The target is a lipoprotein from Gordonia.

Target sequence: MRARAAVVLAASTACARPAPDSVDLVVNTAGLRTEVAPGSMQNWAADVSRGDVATVVAKCWTVAPGYIRDRYFRDPTALAAIFAHRPTPAQAGVIWGDHTGPHGYVPWTEGRSDYPCPRVVLGAGERLYTDEYAGHLARRFILRSQGAPVNPGDTAAAYPMVCAFRPGPVTNVERADADRISVTREDLPHGDARWRARAGEVTVMLAIAPTDVCVQSAS

Starting binder: MSEEEFEKELAEFLRNFLARHTGKEYKDFEGYTLEDLLSGFVVYAPYMTNEEYEELKEILKKRQ

The predicted pose of the binder on its target:
Amino acid sequence: MRARAAVVLAASTACARPAPDSVDLVVNTAGLRTEVAPGSMQNWAADVSRGDVATVVAKCWTVAPGYIRDRYFRDPTALAAIFAHRPTPAQAGVIWGDHTGPHGYVPWTEGRSDYPCPRVVLGAGERLYTDEYAGHLARRFILRSQGAPVNPGDTAAAYPMVCAFRPGPVTNVERADADRISVTREDLPHGDARWRARAGEVTVMLAIAPTDVCVQSAS
Amino acid sequence: MSEEEFEKELAEFLRNFLARHTGKEYKDFEGYTLEDLLSGFVVYAPYMTNEEYEELKEILKKRQ
């Protein structure tokens, strides 16, 4: 009686890799030296490649969560195609792709970050700056002004938000409600725009400047 | 350089700049005010080349 001595070798060594449920996003940095911090775009790309929306939203606090979902996660194939282009350093930042079509843009203000958050146009008719983007910038401005910035690194020195050209008065921001912002857009010639971001009793006026959207006034 | 001459030269730069970056023709920007051309400039400024920037700097020096 006895012994069933079966030597069973585990077949676990032949396990297939998990099937990817996202596109492998590799950012082309050919020809860049100091325009973005070394390895920084790959930090962003790794989280996007994994489909990790929550991590990207937490780390990309300079852009709106809805902008992130729409521009980084809606069309992974289109996003990967954009950042496969050889980048072009320009005066306001770094460009991937052709700005007459799908493209990415990292402003110089993000070039020193370990996690730059590109602005993205995936297709024809899309704006680089959306109403949601503008509303989030207004929220950042209000919270910074109230001493409760969305991130400790969100300082006026690192991320200036007030328009350099023709700034108006900034008043009453301590009374603003950053949790209830409604945004309306005024379209201007050539795709220019201005936004009115109403945060309770306070309205933040926003405009396009050469590098980014900026705060024109608040009252 | 007179204010009028400066504004004319700046407007000519902006029309060429917008034509290049929109794919439209220079004539499509004739009839816009300088203010309207500057609206276009801020939208396309992220894409400005180093060569365009040097040209713009030379024009802006003349205002001094």

Every structure and binding outcome here was predicted by computation, and none was measured.

The first step, V42I in binder helix 3, was disfavored by the calculation. Val42 had rested against the target's Ile208 and Ala209. Isoleucine adds only a methylene group, but the variant could not be placed reliably, leaving the cause unclear. The starting design remained the baseline.

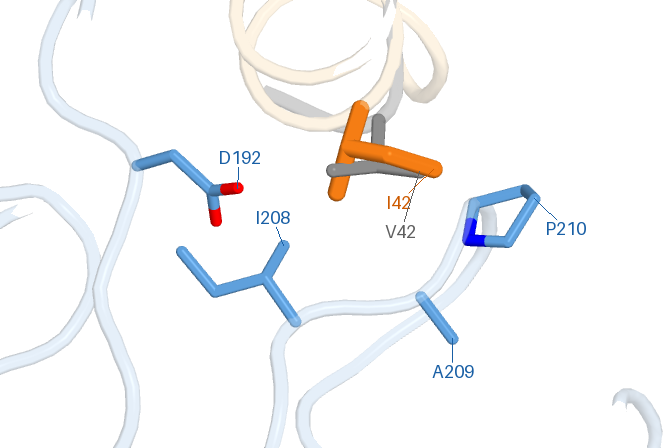
V42I near target Asp192, Ile208, Ala209 and Pro210, with the old side chain gray, the new one orange and target residues blue. Each close-up shows one of several predicted models, with close polar atoms joined by dashes; only those that persist from model to model count as bonds in the text.

Computed binding fell sharply with H21F in helix 1 and V43T in helix 3. His21 had hydrogen-bonded to target His99, while Val43 lay against target Gly191 and Asp192. Phenylalanine lacks histidine's polar ring atoms, and threonine puts a hydroxyl in place of a methyl. Without a dependable model, neither substitution could be singled out.

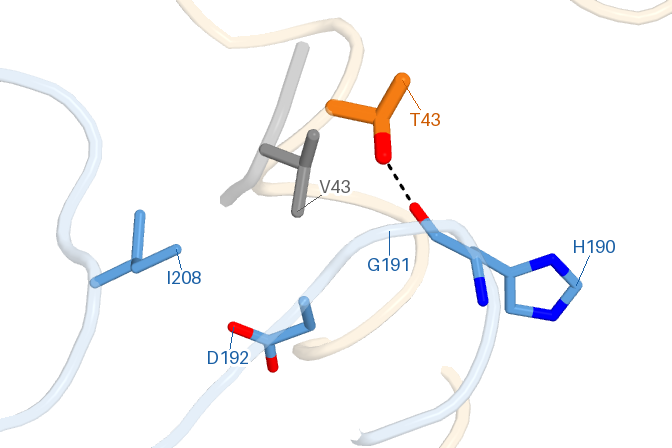
V43T beside target His190, Gly191, Asp192 and Ile208.

Pairing F29Y in helix 2 with Y32W in the following loop lowered computed binding. Both original rings had touched target His190. The substitutions kept them aromatic while adding bulk, but no trustworthy pose showed how the larger rings sat.

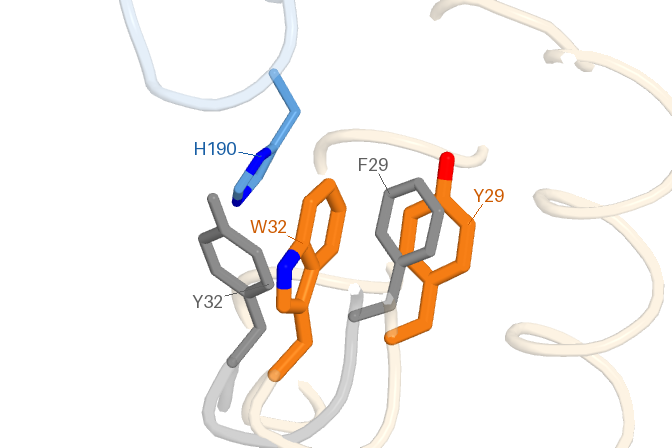
F29Y and Y32W around target His190.

V43K and P46L, both in helix 3, were strongly disfavored. Val43 had met target Gly191 and Asp192, and Pro46 target Tyr105. Lysine could in principle pair with the aspartate, but the complex was too uncertain to show this. Either position may prefer a compact side chain.

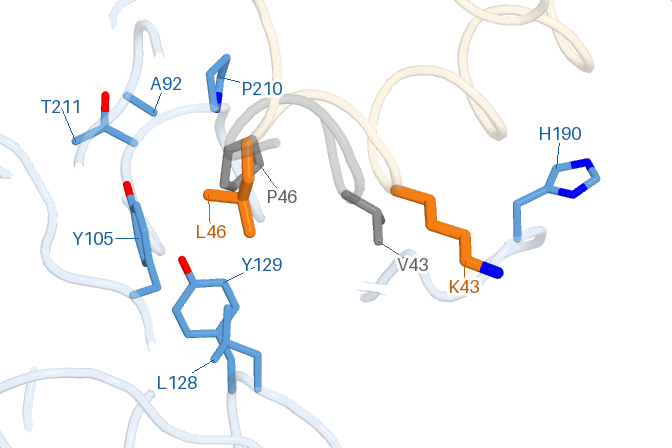
V43K and P46L with target residues including Tyr105, His190 and Pro210.

With A45M in helix 3, computed binding went down. Alanine's methyl group had sat against target Pro210. Methionine may be too long for that spot, though no reliable pose was available to check.

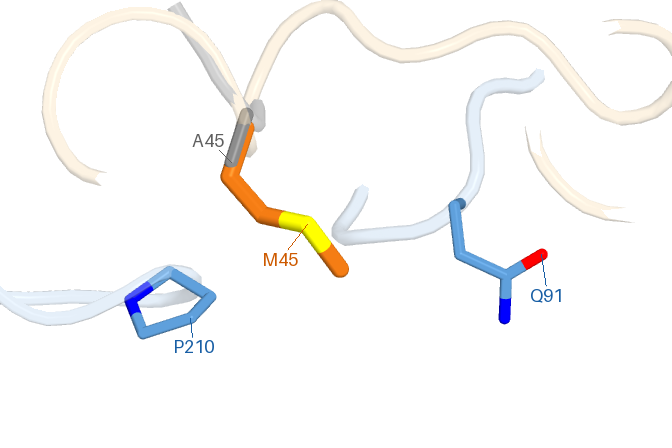
A45M near target Gln91 and Pro210.

S39H, also in helix 3, raised computed binding greatly. Ser39 had touched and hydrogen-bonded to target Asp192. Histidine kept both interactions and also reached the target's Leu188 and Pro189. Its ring probably suited this site by covering nonpolar surface while still offering the carboxylate a polar partner. This design became the baseline.

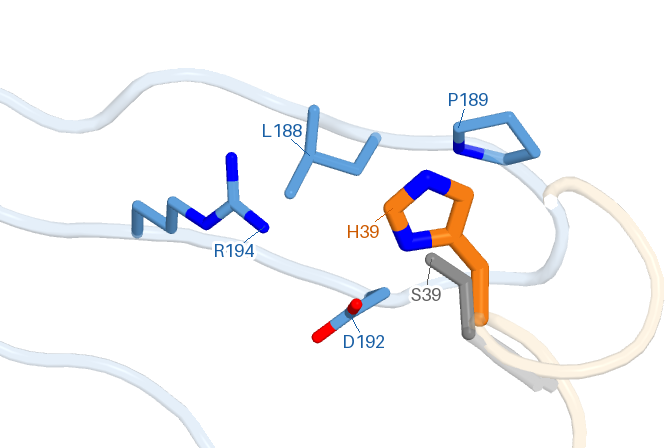
S39H among target Leu188, Pro189, Asp192 and Arg194.

The next step tried V42I on the new baseline, and the calculation disfavored it. Valine had contacted only target Ile208, whereas isoleucine also reached Asp192, Ala209 and Pro210. The broader footprint did not explain the decline, a reminder that added contact need not improve a design.

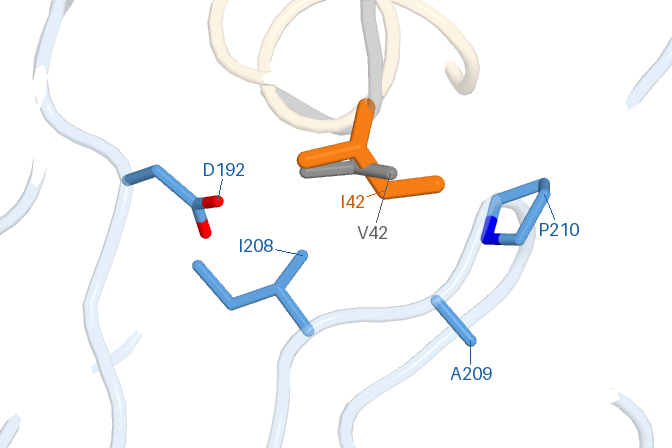
V42I against target Asp192, Ile208, Ala209 and Pro210.

H21F alone sent computed binding far down. Phe21 still lay against target His99 and retained the backbone hydrogen bond, but the side-chain hydrogen bond disappeared. That polar link was the likely loss, and a nonpolar ring apparently could not compensate.

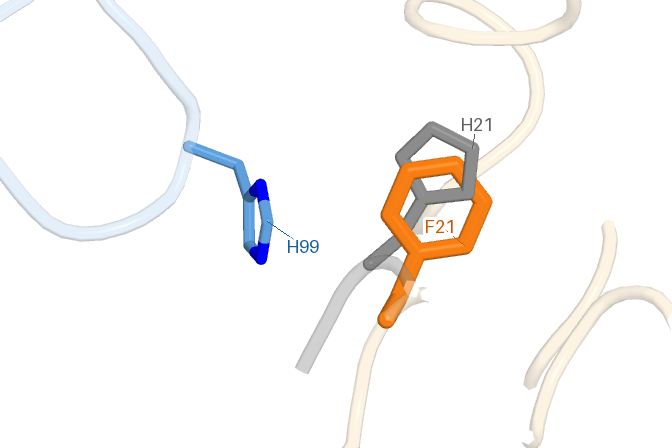
H21F next to target His99.

G40A and V42I together in helix 3 were favored by the calculation, and both entered the baseline. Gly40 had only grazed target Pro189 and His190, while alanine settled against His190. Ile42 again spanned target Asp192, Ile208, Ala209 and Pro210. Elsewhere, binder Asp36 gained contact and a hydrogen bond with His190, while binder Phe29 and Met48 lost their packing against target His190 and Gln91, respectively.

Because V42I alone had been disfavored on the same baseline, the gain pointed to Ala40. Its methyl group may have filled a small gap, and alanine also generally stabilizes a helix better than glycine.

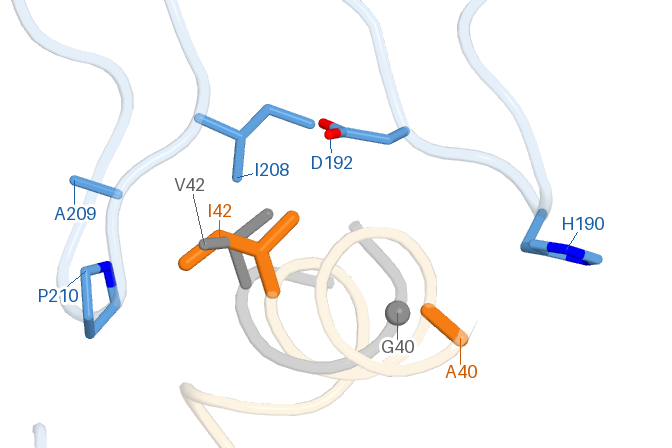
G40A and V42I with target His190, Asp192, Ile208, Ala209 and Pro210.

Computed binding dropped when H21Y was combined with Y47L in helix 3. Tyr21 kept only the backbone hydrogen bond to target His99. Leu47 preserved contact with target Ile95 and His99 but lost tyrosine's packing and hydrogen bond with His103. Binder Arg63 also came near the like-charged target Arg166. Any of these changes could have contributed.

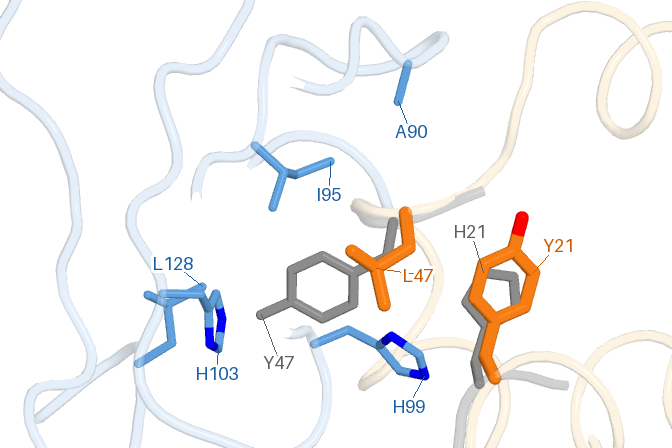
H21Y and Y47L with target residues including Ile95, His99 and His103.

The reversal H39S was heavily disfavored. Without the ring that had bridged target Leu188, Pro189 and Asp192, the binder no longer had a well-defined placement. Ala40 and Ile42 evidently could not stand in for His39.

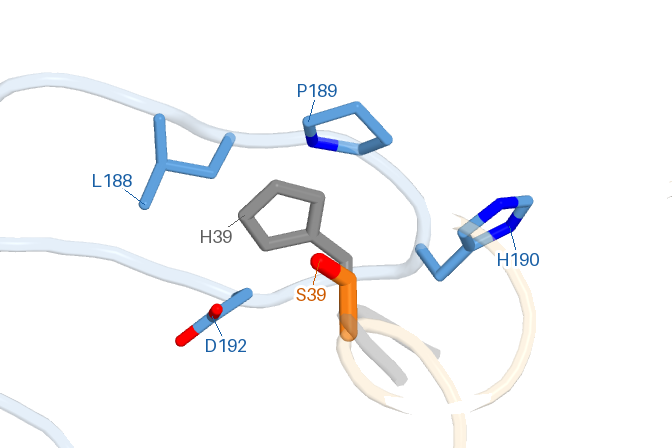
H39S near target Leu188, Pro189, His190 and Asp192.

H39F with N50H in helix 4 brought a steep fall in computed binding. No dependable pose emerged. Asn50 had merely brushed target Ala90 and Gln91, so the likelier cause was position 39, where phenylalanine offers a ring but cannot hydrogen-bond to target Asp192. The paired substitutions left that inference unconfirmed.

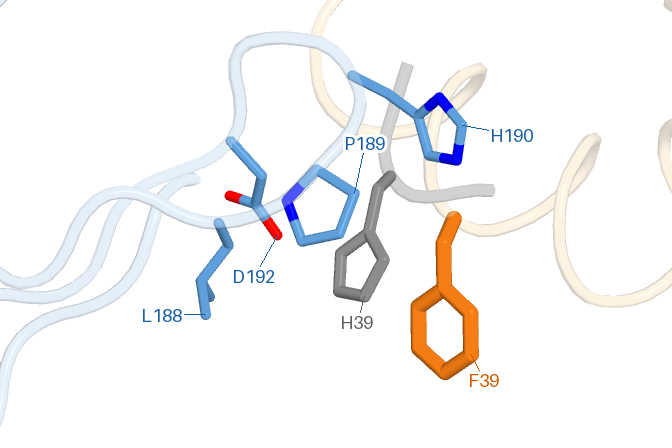
H39F beside target Leu188, Pro189, His190 and Asp192.

The calculation strongly disfavored D36Q in helix 3. Asp36 had touched and hydrogen-bonded to target His190. Glutamine can also form hydrogen bonds, so aspartate's shorter reach or negative charge may have mattered, although the variant's contacts could not be established.

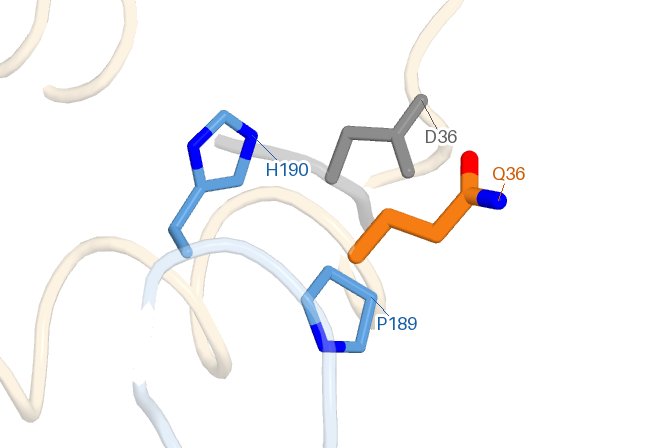
D36Q near target Pro189 and His190.

After A40G and N50Q, computed binding was much lower. Gln50 gained a hydrogen bond to target Gln91, and binder Phe29 and Met48 recovered their earlier packing. However, Gly40 scarcely reached target His190, and binder Asp36 lost its hold on that residue. This fitted the idea that Ala40 supports the Asp36 interaction, though a cost from Gln50 could not be excluded.

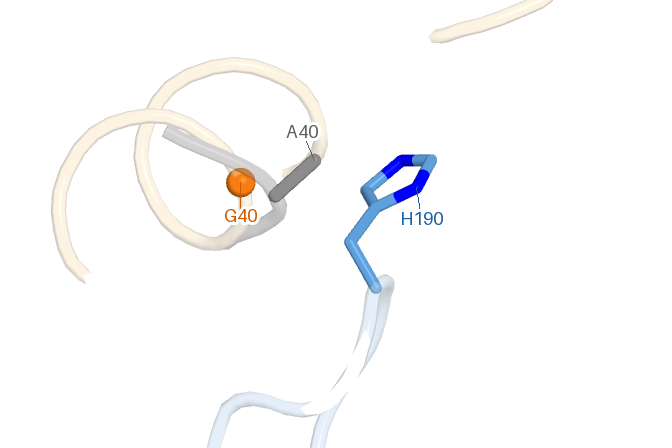
A40G next to target His190.

The step combining I42V and V43E was disfavored by a wide margin. Val42 kept target Asp192 and Ile208 but gave up Ala209 and Pro210. Glu43 made no stable contact where valine had met target Gly191 and Asp192, plausibly because the carboxylates repelled each other. New contacts from binder His39 to target His190 and binder Pro46 to target Pro210 did not offset the combined change.

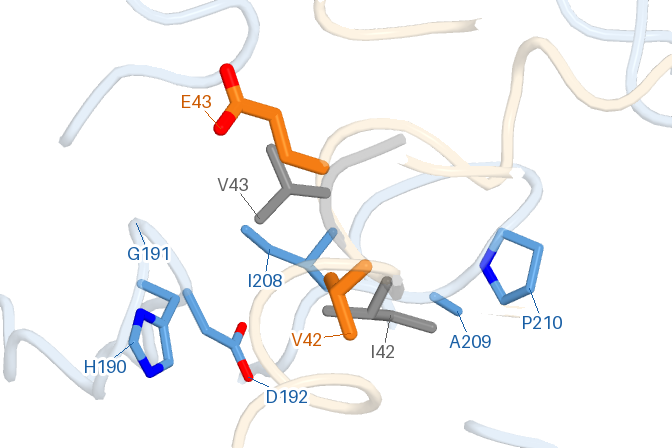
I42V and V43E with target residues including Gly191, Asp192, Ile208 and Pro210.

Y32W in the loop and Y44K in helix 3 raised computed binding, and both were kept. Trp32 stayed against target His190 without the hydrogen bond that Tyr32 had made in the baseline. Lys44 only skimmed target His99 and Thr100, whereas tyrosine had leaned on His99, and binder His21 lost its backbone hydrogen bond to His99. These losses did not explain the gain, and neither substitution was tested alone.

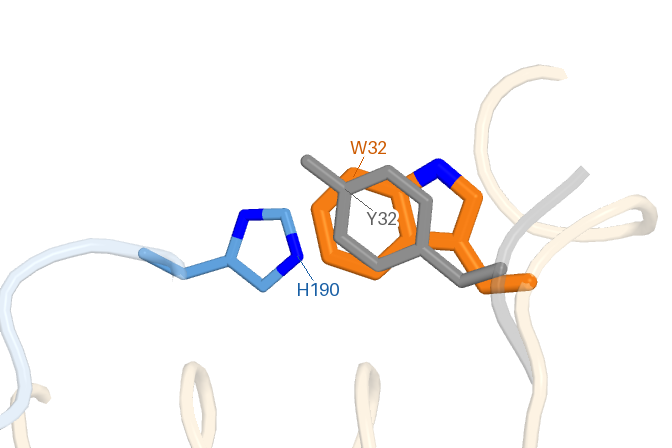
Y32W against target His190.

The best design carried Y32W, S39H, G40A, V42I and Y44K. The calculation favored it greatly over the start, and its interface was predicted with confidence.

Final binder: MSEEEFEKELAEFLRNFLARHTGKEYKDFEGWTLEDLLHAFIVKAPYMTNEEYEELKEILKKRQ

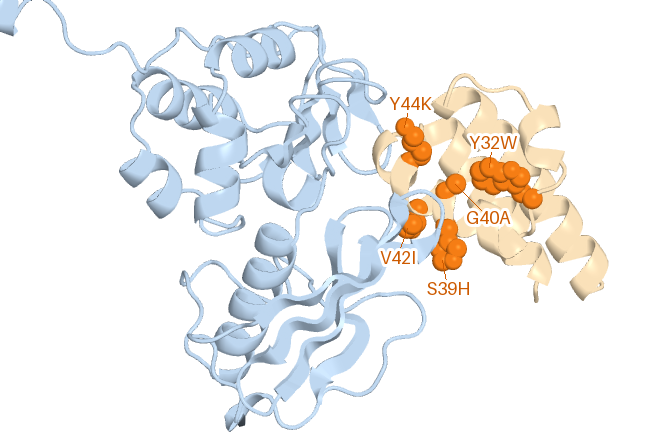
The final complex, with the target pale blue, the binder pale orange and side chains that differ from the start as orange spheres.

Overall, the predictions favored a binder whose helix 3 fitted closely against the target stretch from Leu188 to Asp192. The clearest preference was histidine at binder position 39, combining ring contact with a hydrogen bond to target Asp192. Around target His190, they favored a small alanine at binder position 40 and a short, acidic aspartate at 36, with an aromatic ring at 32 alongside. A second patch favored polar rings, with binder His21 bonding to target His99 and, on less direct evidence, binder Tyr47 to target His103.

The best model also kept nonpolar side chains at binder positions 42, 43, 45 and 46, and held target Gln91 through binder Tyr53 and the backbone of Met48. The predictions argued against serine at 39, phenylalanine at 21, glutamine at 36 and methionine at 45, and isoleucine at 42 was favored only in company with Ala40. Polar or charged residues at 43 also looked best avoided, although each was tried together with another substitution.